Side-chain changes in a minibinder against a Lachnospiraceae coiled-coil protein

The target was a t-SNARE coiled-coil homology domain-containing protein from Lachnospiraceae.

Target sequence: MIENQKLDLILSEITGMKTGMQDTKADLQSMKTDMQGMKADMHDVRTDIKDLRQRISNIEVHLENVTDKNIILLAENFVELTNKLSQAVPYADKNRAYEVKVNYVLEEVDKLKKEVSKLIDKPA

Starting binder sequence: SNSEERRERKKELKSIIVRVQDPIDILEEVVEDIEDSDDPDEEDISDLKFVIKSLKKNKKFLKSLL

Predicted complex (target, then binder):
């Protein structure tokens, strides 16, 4: 009688441990499912990043093509400005007080023209 | 690499933007001096103002490429 009561208590404890192990197993299965969902989500994110990278690359090529055309126009504009500045500066005539300043501007615009031209010549 | 070249190009554009201001400032000063003179040459004023306007347009355009 007393030994049967000890066996019942041991069986009850073993049953409680079995139930706890089954609950843990269910939790582990749920975590596995969640991890599989996260892996699928990560794959989708990676695919989206790849698509975004391609879209950015296409935009950058387009901007470079537009930029190259605009830099060529800018270089031509600087050439025209240099010609106009040269026409505004009288030849060796010391009667104009601004000749030194205009000659300085001519040099600076010519330097800027050369630097803009280097941007056109850079490899893609 | 293309990304390194784009960064270097942007740095060079920023340098050009800063440096284009000196010509503008100097030419505006020259125009003021001509306008204040006894017999201002209107053709010189018109030509220099055209150059100033074109440089300002170029500066604005350079900024848009950043």
């Amino acid at each position: 009688m007393i030994e049967n009561q000890k066996l019942d208590l041991i069986l009850s404890e073993i049953t409680g441990m079995k139930t706890g192990m089954q609950d843990t197993k269910a939790d582990l299965q749920s975590m596995k499912t969640d991890m599989q969902g996260m892996k699928a989500d990560m794959h989708d994110v990676r695919t989206d990043i790849k698509d975004l990278r391609q879209r950015i690359s296409n935009i950058e090529v387009h901007l470079e093509n537009v930029t190259d055309k605009n830099i060529i126009l800018l270089a031509e504009n600087f050439v025209e400005l240099t010609n106009k500045l040269s026409q505004a500066v009288p030849y060796a005539d010391k009667n104009r007080a601004y000749e030194v300043k205009v000659n300085y501007v001519l040099e600076e615009v010519d330097k800027l023209k050369k630097e803009v031209s280097k941007l056109i010549d850079k490899p893609a | 690499s293309n990304s390194e070249e784009r960064r270097e190009r942007k740095k060079e554009l920023k340098s050009i933007i800063v440096r284009v201001q000196d010509p503008i400032d100097i030419l505006e000063e020259v125009v003021e001096d001509i306008e204040d003179s006894d017999d201002p040459d209107e053709e010189d004023i018109s030509d220099l103002k055209f150059v100033i306007k074109s440089l300002k347009k170029n500066k604005k355009f350079l900024k848009s490429l950043l």

However plausible they seem, the structures and binding effects described here were all computed, not measured.

Round 1 tested R9L in the binder's first helix, and the prediction was a worse binder than the starting design. R9 had formed a salt bridge with target D68, which an uncharged leucine cannot do. Losing that pair may have been the cost, although the variant could not be placed reliably on the target. The starting design remained the parent, meaning the best design so far and the basis for the next mutation.

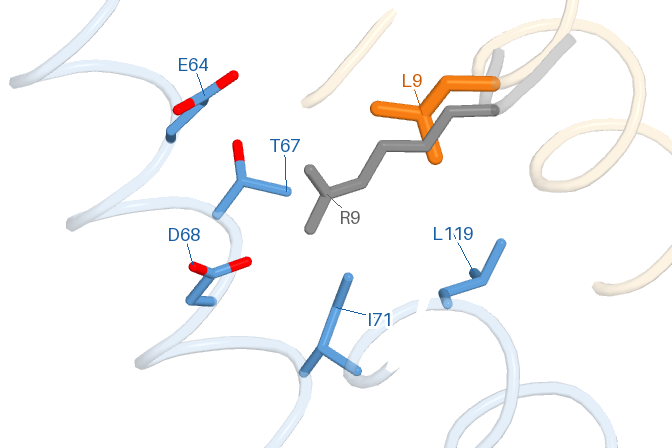
R9L near target E64, D68 and I71, with the old side chain in gray, the new one in orange and target residues in blue. In every panel, a dashed line is a polar contact in that particular model; the description keeps to bonds found in a majority of the models.

Bearing N58Y in its second helix, the binder of round 2 was predicted to bind less strongly than the parent. N58 had rested against target L74 and made a hydrogen bond to target N77. A bulky ring may not fit where a small amide did, but the model gave no dependable arrangement to check this against.

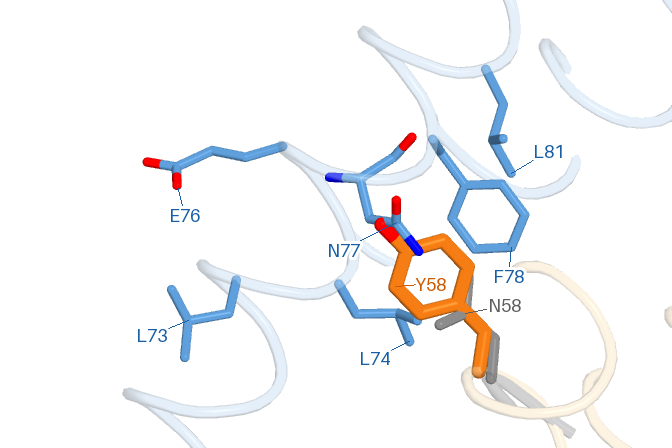
N58Y laid onto the parent's pose, near target L74, N77, F78 and L81.

In round 3, the second-helix variant D44L behaved in the model as the parent's equal. Aspartate's hydrogen bond to target Y98 gave way to leucine packing against target A88, Y91 and A92, while binder D33 lost its salt bridge to target K101. The new nonpolar contact seems only to have offset the lost polar ones, and the parent was retained.

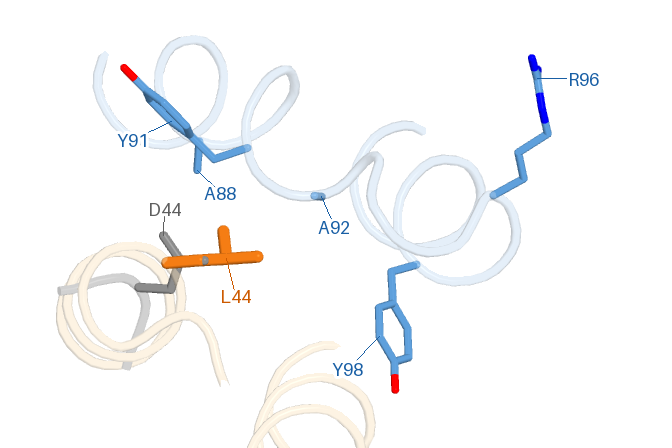
D44L beside target A88, Y91, A92 and Y98.

Round 4 introduced I16Q in the first helix, with weaker binding as the computed result. I16 had lain against target L112, E115 and V116, a largely hydrophobic patch. The variant's position was uncertain, but a polar amide is costly to bury without hydrogen-bond partners, which could explain the decline.

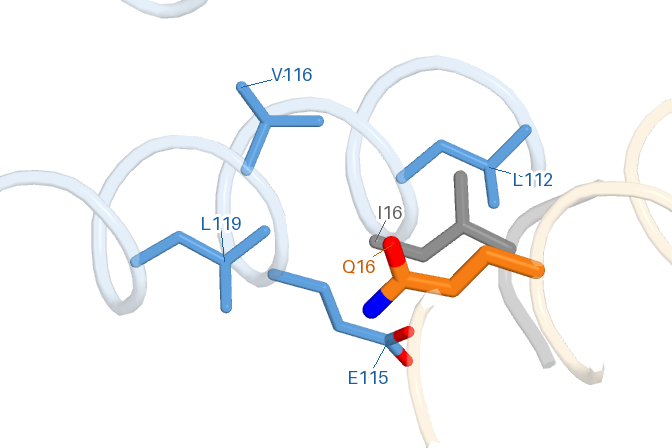
I16Q laid onto the parent's pose, near target L112, E115 and V116.

With P23F in the first helix, the binder of round 5 was expected to hold the target less tightly. The compact proline had nestled against target V105 and V109, whereas no clear binding mode emerged with phenylalanine. Replacing a proline often helps a helix, but this replacement may have been too large for the space.

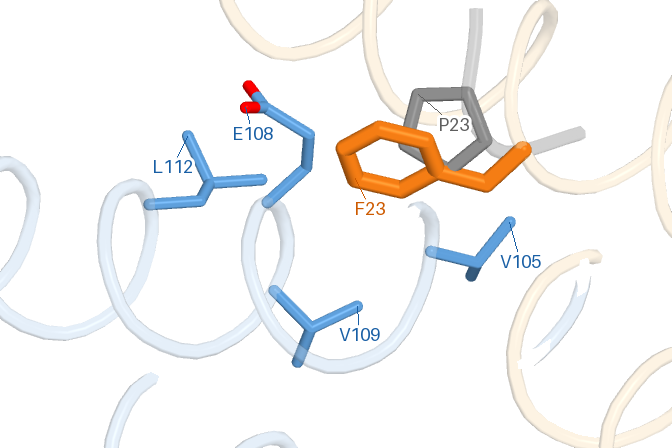
P23F beside target V105, E108, V109 and L112.

Variant I26D, in round 6, was modelled as a compromised binder. From the first helix, I26 had touched target K101, Y104 and V105. Aspartate might in principle pair with the lysine, but no trustworthy complex was obtained. Its short, charged side chain was probably a poor cover for the tyrosine ring and the valine.

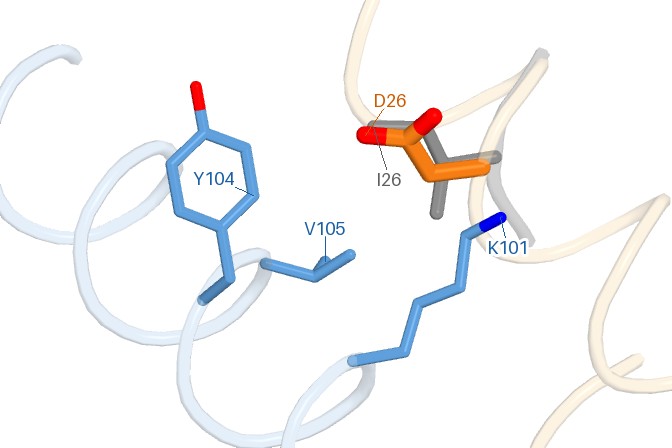
I26D beside target K101, Y104 and V105.

Round 7 put L55W in the second helix, giving what was predicted to be a poorer binder. L55 had packed against target F78 and L81, and the tryptophan variant found no well-defined placement. Both side chains are hydrophobic, so size or shape was the likelier problem.

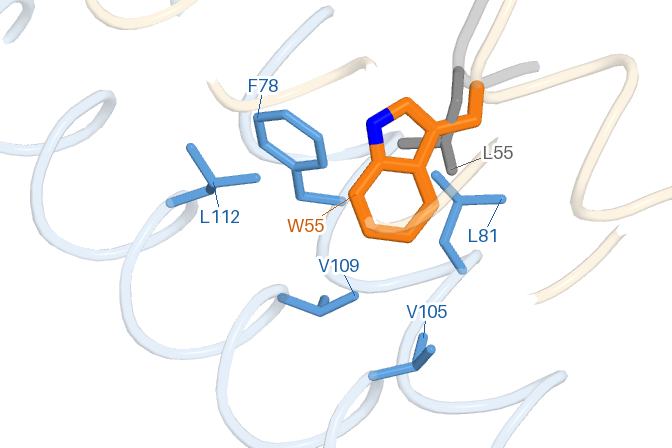
L55W among target F78, L81, V105 and V109.

Carrying N58G, the binder of round 8 had a lower predicted affinity than the parent. Glycine has no side chain to reproduce asparagine's contact with target L74 or its hydrogen bond to target N77, and it also tends to loosen helices. The modelled complex was too uncertain to separate these explanations.

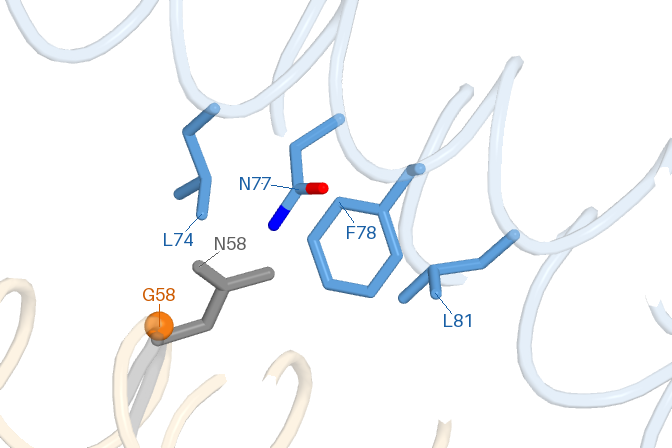
N58G laid onto the parent's pose, near target L74, N77 and F78.

In round 9, variant D44F behaved in the model as a greatly improved binder. In place of aspartate's hydrogen bond to target Y98, the ring packed against target Y91, A92, Y98 and V102. Elsewhere, binder F61 gained contact with target L73, and binder D33 lost its salt bridge to target K101. Leucine at position 44 had given up the same polar contacts without reaching Y98 or V102, which suggests that the larger, flat ring filled this tyrosine-lined site more fully. D44F was carried forward in the new parent.

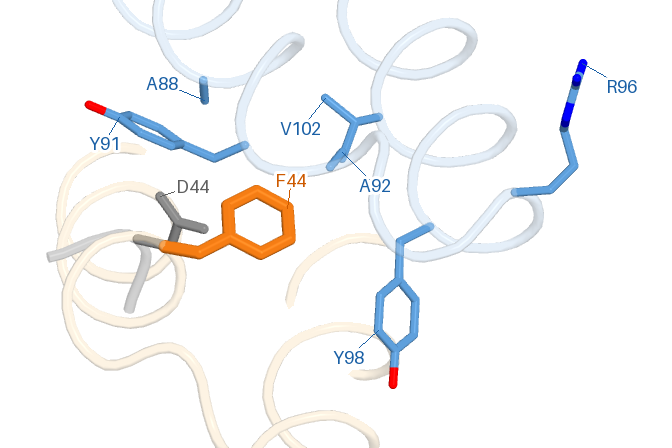
D44F among target Y91, A92, Y98 and V102.

Round 10 made F61L near the end of the second helix, and the prediction was a better binder. Leucine touched the same target residues as phenylalanine had, N70, L73 and L74, while binder F44 lost contact with target V102. These contacts do not explain the gain, though leucine's greater preference for helices may have contributed. F61L joined D44F in the parent.

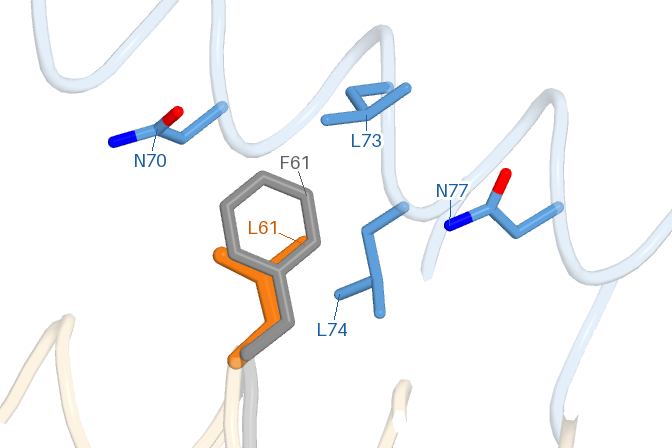
F61L beside target N70, L73 and L74.

Bearing N58L, the binder of round 11 was predicted to bind far less strongly. In this parent, N58 touched target L74 and F78 and made a hydrogen bond to target N77, whereas leucine kept only L74. Binder R9 also lost its hold on target D68 and I71, and binder P23 drew away from target V109. Since leucine is close to asparagine in size, the result suggests that the amide's hydrogen bond helped align the whole binder.

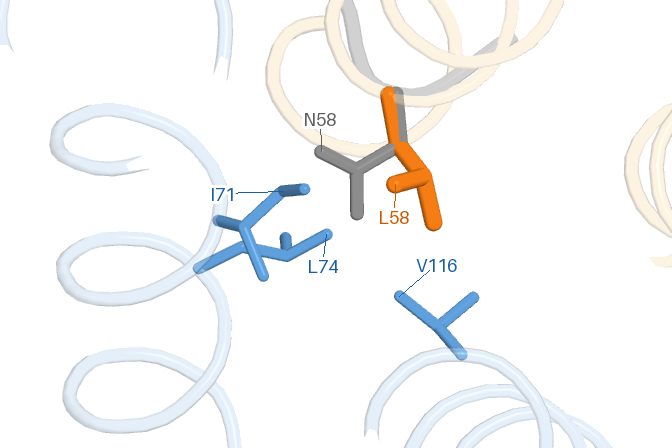
N58L with the parent laid onto the new pose, near target I71, L74 and V116.

The first-helix variant L13N, in round 12, was modelled as a severely compromised binder. L13 had packed against target L119, which asparagine only grazed. One helical turn away, binder R9 lost its salt bridges to target E64 and D68 and its contact with target I71. The leucine pairing may therefore have steadied this end of the helix.

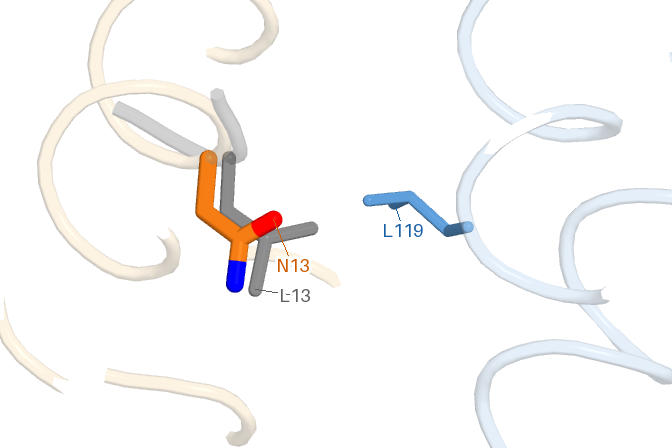
L13N beside target L119.

Round 13 tested I16L, computed to be a roughly neutral change. Isoleucine had touched target L112 and E115 in this parent, and leucine retained only E115. Target I71 gained contact with binder L65 and lost it with binder R9, whose salt bridges also disappeared. Set beside I16Q, this suggests that hydrophobic character mattered more here than exact branching. The parent kept I16.

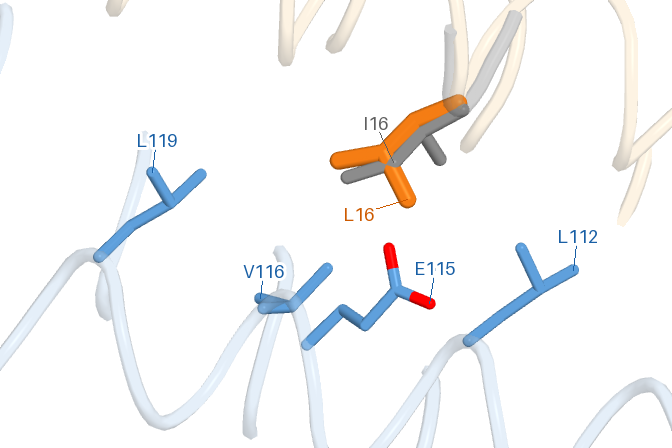
I16L near target L112, E115, V116 and L119.

With F44Y, the binder of round 14 was expected to bind more weakly than the parent. In this comparison phenylalanine lay against target A88 and A92, while tyrosine touched target A88 and Y91 and made a hydrogen bond to the A88 backbone. A new hydrogen bond need not be a net gain, since the hydroxyl must shed water and may have moved the ring from its best position. F44 stayed.

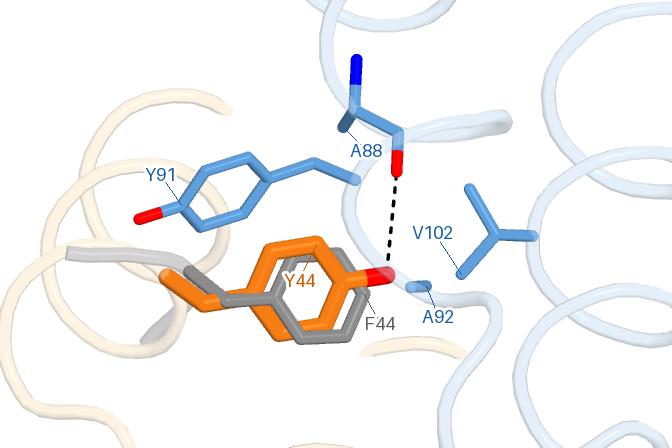
F44Y among target A88, Y91, A92 and V102.

In round 15, variant E5R behaved in the model much like the parent. E5, near the start of the first helix, had no lasting contact with the target, whereas arginine formed a salt bridge with target E64. Water competes well for charges at the rim of an interface, which may be why the pair added so little. The mutation was not kept.

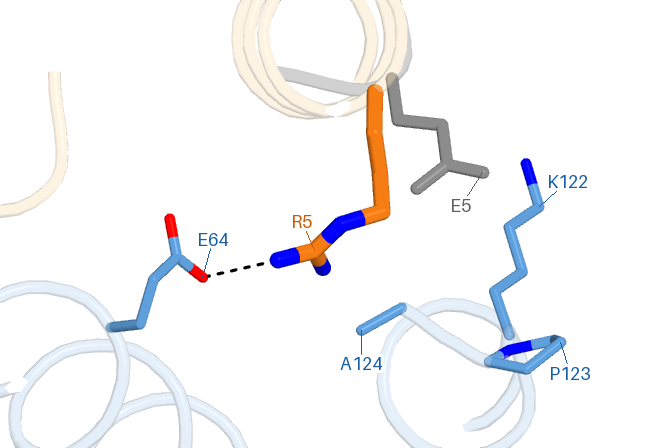
E5R near target E64, K122, P123 and A124.

Round 16 returned to N58Y, now alongside D44F and F61L, and the prediction was a far worse binder. Tyrosine spread across target L74, N77, F78 and L81 but lacked asparagine's hydrogen bond to N77. Binder R9 lost its contacts with target E64 and I71, and binder L13 left target L119. Broader local packing apparently came at the expense of the fit elsewhere, in keeping with the need for a small polar residue suggested by glycine and leucine.

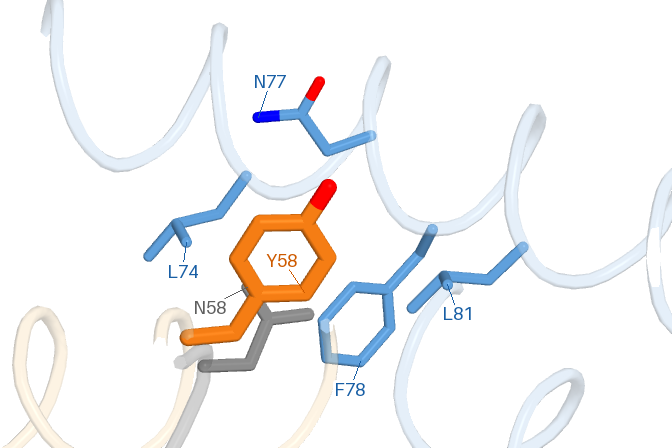
N58Y beside target L74, N77, F78 and L81.

Carrying L55I, the binder of round 17 was computed to bind less strongly. Leucine had reached both L81 and V109 on the target, while isoleucine reached only L81. Isoleucine branches closer to the backbone, which may have kept it from spanning the gap. Together with L55W, this pointed to a site selective for leucine's shape, and L55 stayed.

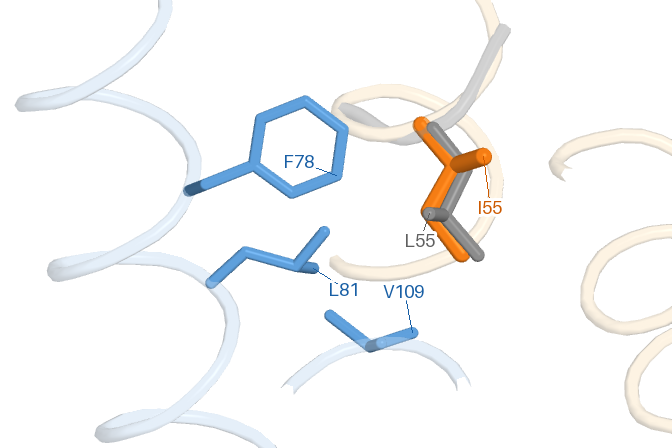
L55I near target F78, L81 and V109.

The second-helix variant D47I, in round 18, was modelled as an improved binder. Aspartate had touched target K84 and formed a salt bridge with it. Isoleucine gave up the charge pair but still lay against K84, and added target Q87, A88 and Y91. Binder F44 regained target V102, and binder D33 made a hydrogen bond to target Y98. Sitting one turn from F44, isoleucine probably extended the same hydrophobic patch by enough to outweigh the salt bridge. D47I was added to the parent.

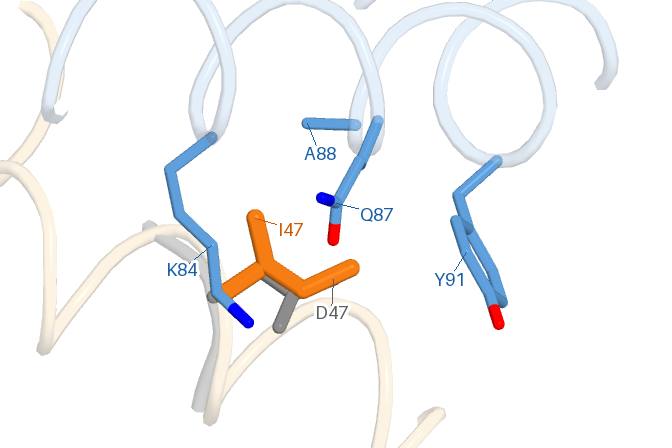
D47I beside target K84, Q87, A88 and Y91.

Round 19 tried E5R on this new parent, and the change was predicted to be about neutral. Glutamate and arginine alike only brushed target P123 and A124, and the salt bridge of round 15 did not reappear. Position 5 seemed too peripheral to matter much, and the parent kept E5.

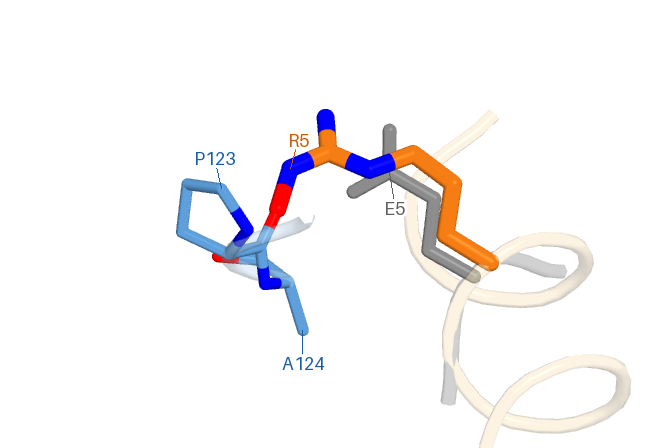
E5R near target P123 and A124.

The best design of the series carried D44F, D47I and F61L. It was predicted to bind far better than the starting design, and its interface was modelled with confidence.

Final binder sequence: SNSEERRERKKELKSIIVRVQDPIDILEEVVEDIEDSDDPDEEFISILKFVIKSLKKNKKLLKSLL

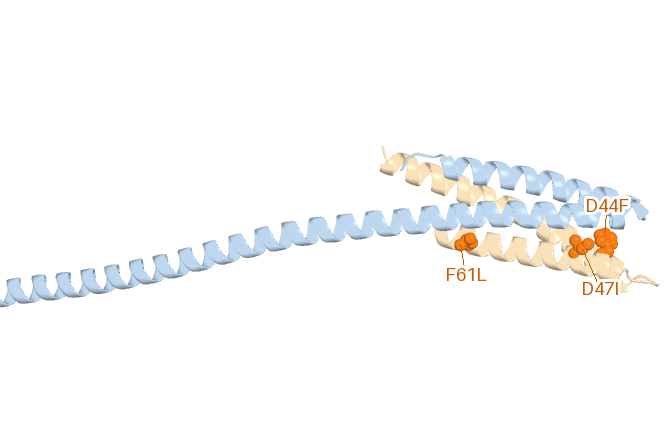
The whole final complex, with the target in pale blue, the binder in pale orange and the side chains changed by D44F, D47I and F61L as orange spheres.

Overall, the predictions favored a long, closely fitted hydrophobic face across both binder helices. The largest gain came from phenylalanine at binder position 44, against target A88, Y91, A92, Y98 and V102, with further gains from isoleucine at 47 and leucine at 61. They also favored keeping leucine at binder positions 13 and 55, isoleucine or leucine at 16, the compact proline at 23 and isoleucine at 26. Among the binder's polar residues, the ones to preserve were N58, with its hydrogen bond to target N77, and probably R9, facing target E64 and D68.

The predictions argued against polar replacements at binder positions 13, 16 and 26, large rings at 23, 55 and 58, isoleucine at 55, and a hydroxyl on the ring at 44. Every replacement tried for N58 fared worse, and reversing the charge at position 5 brought no clear benefit. In these models, an added contact counted for less than a side chain whose size, shape and polarity matched its part of the target.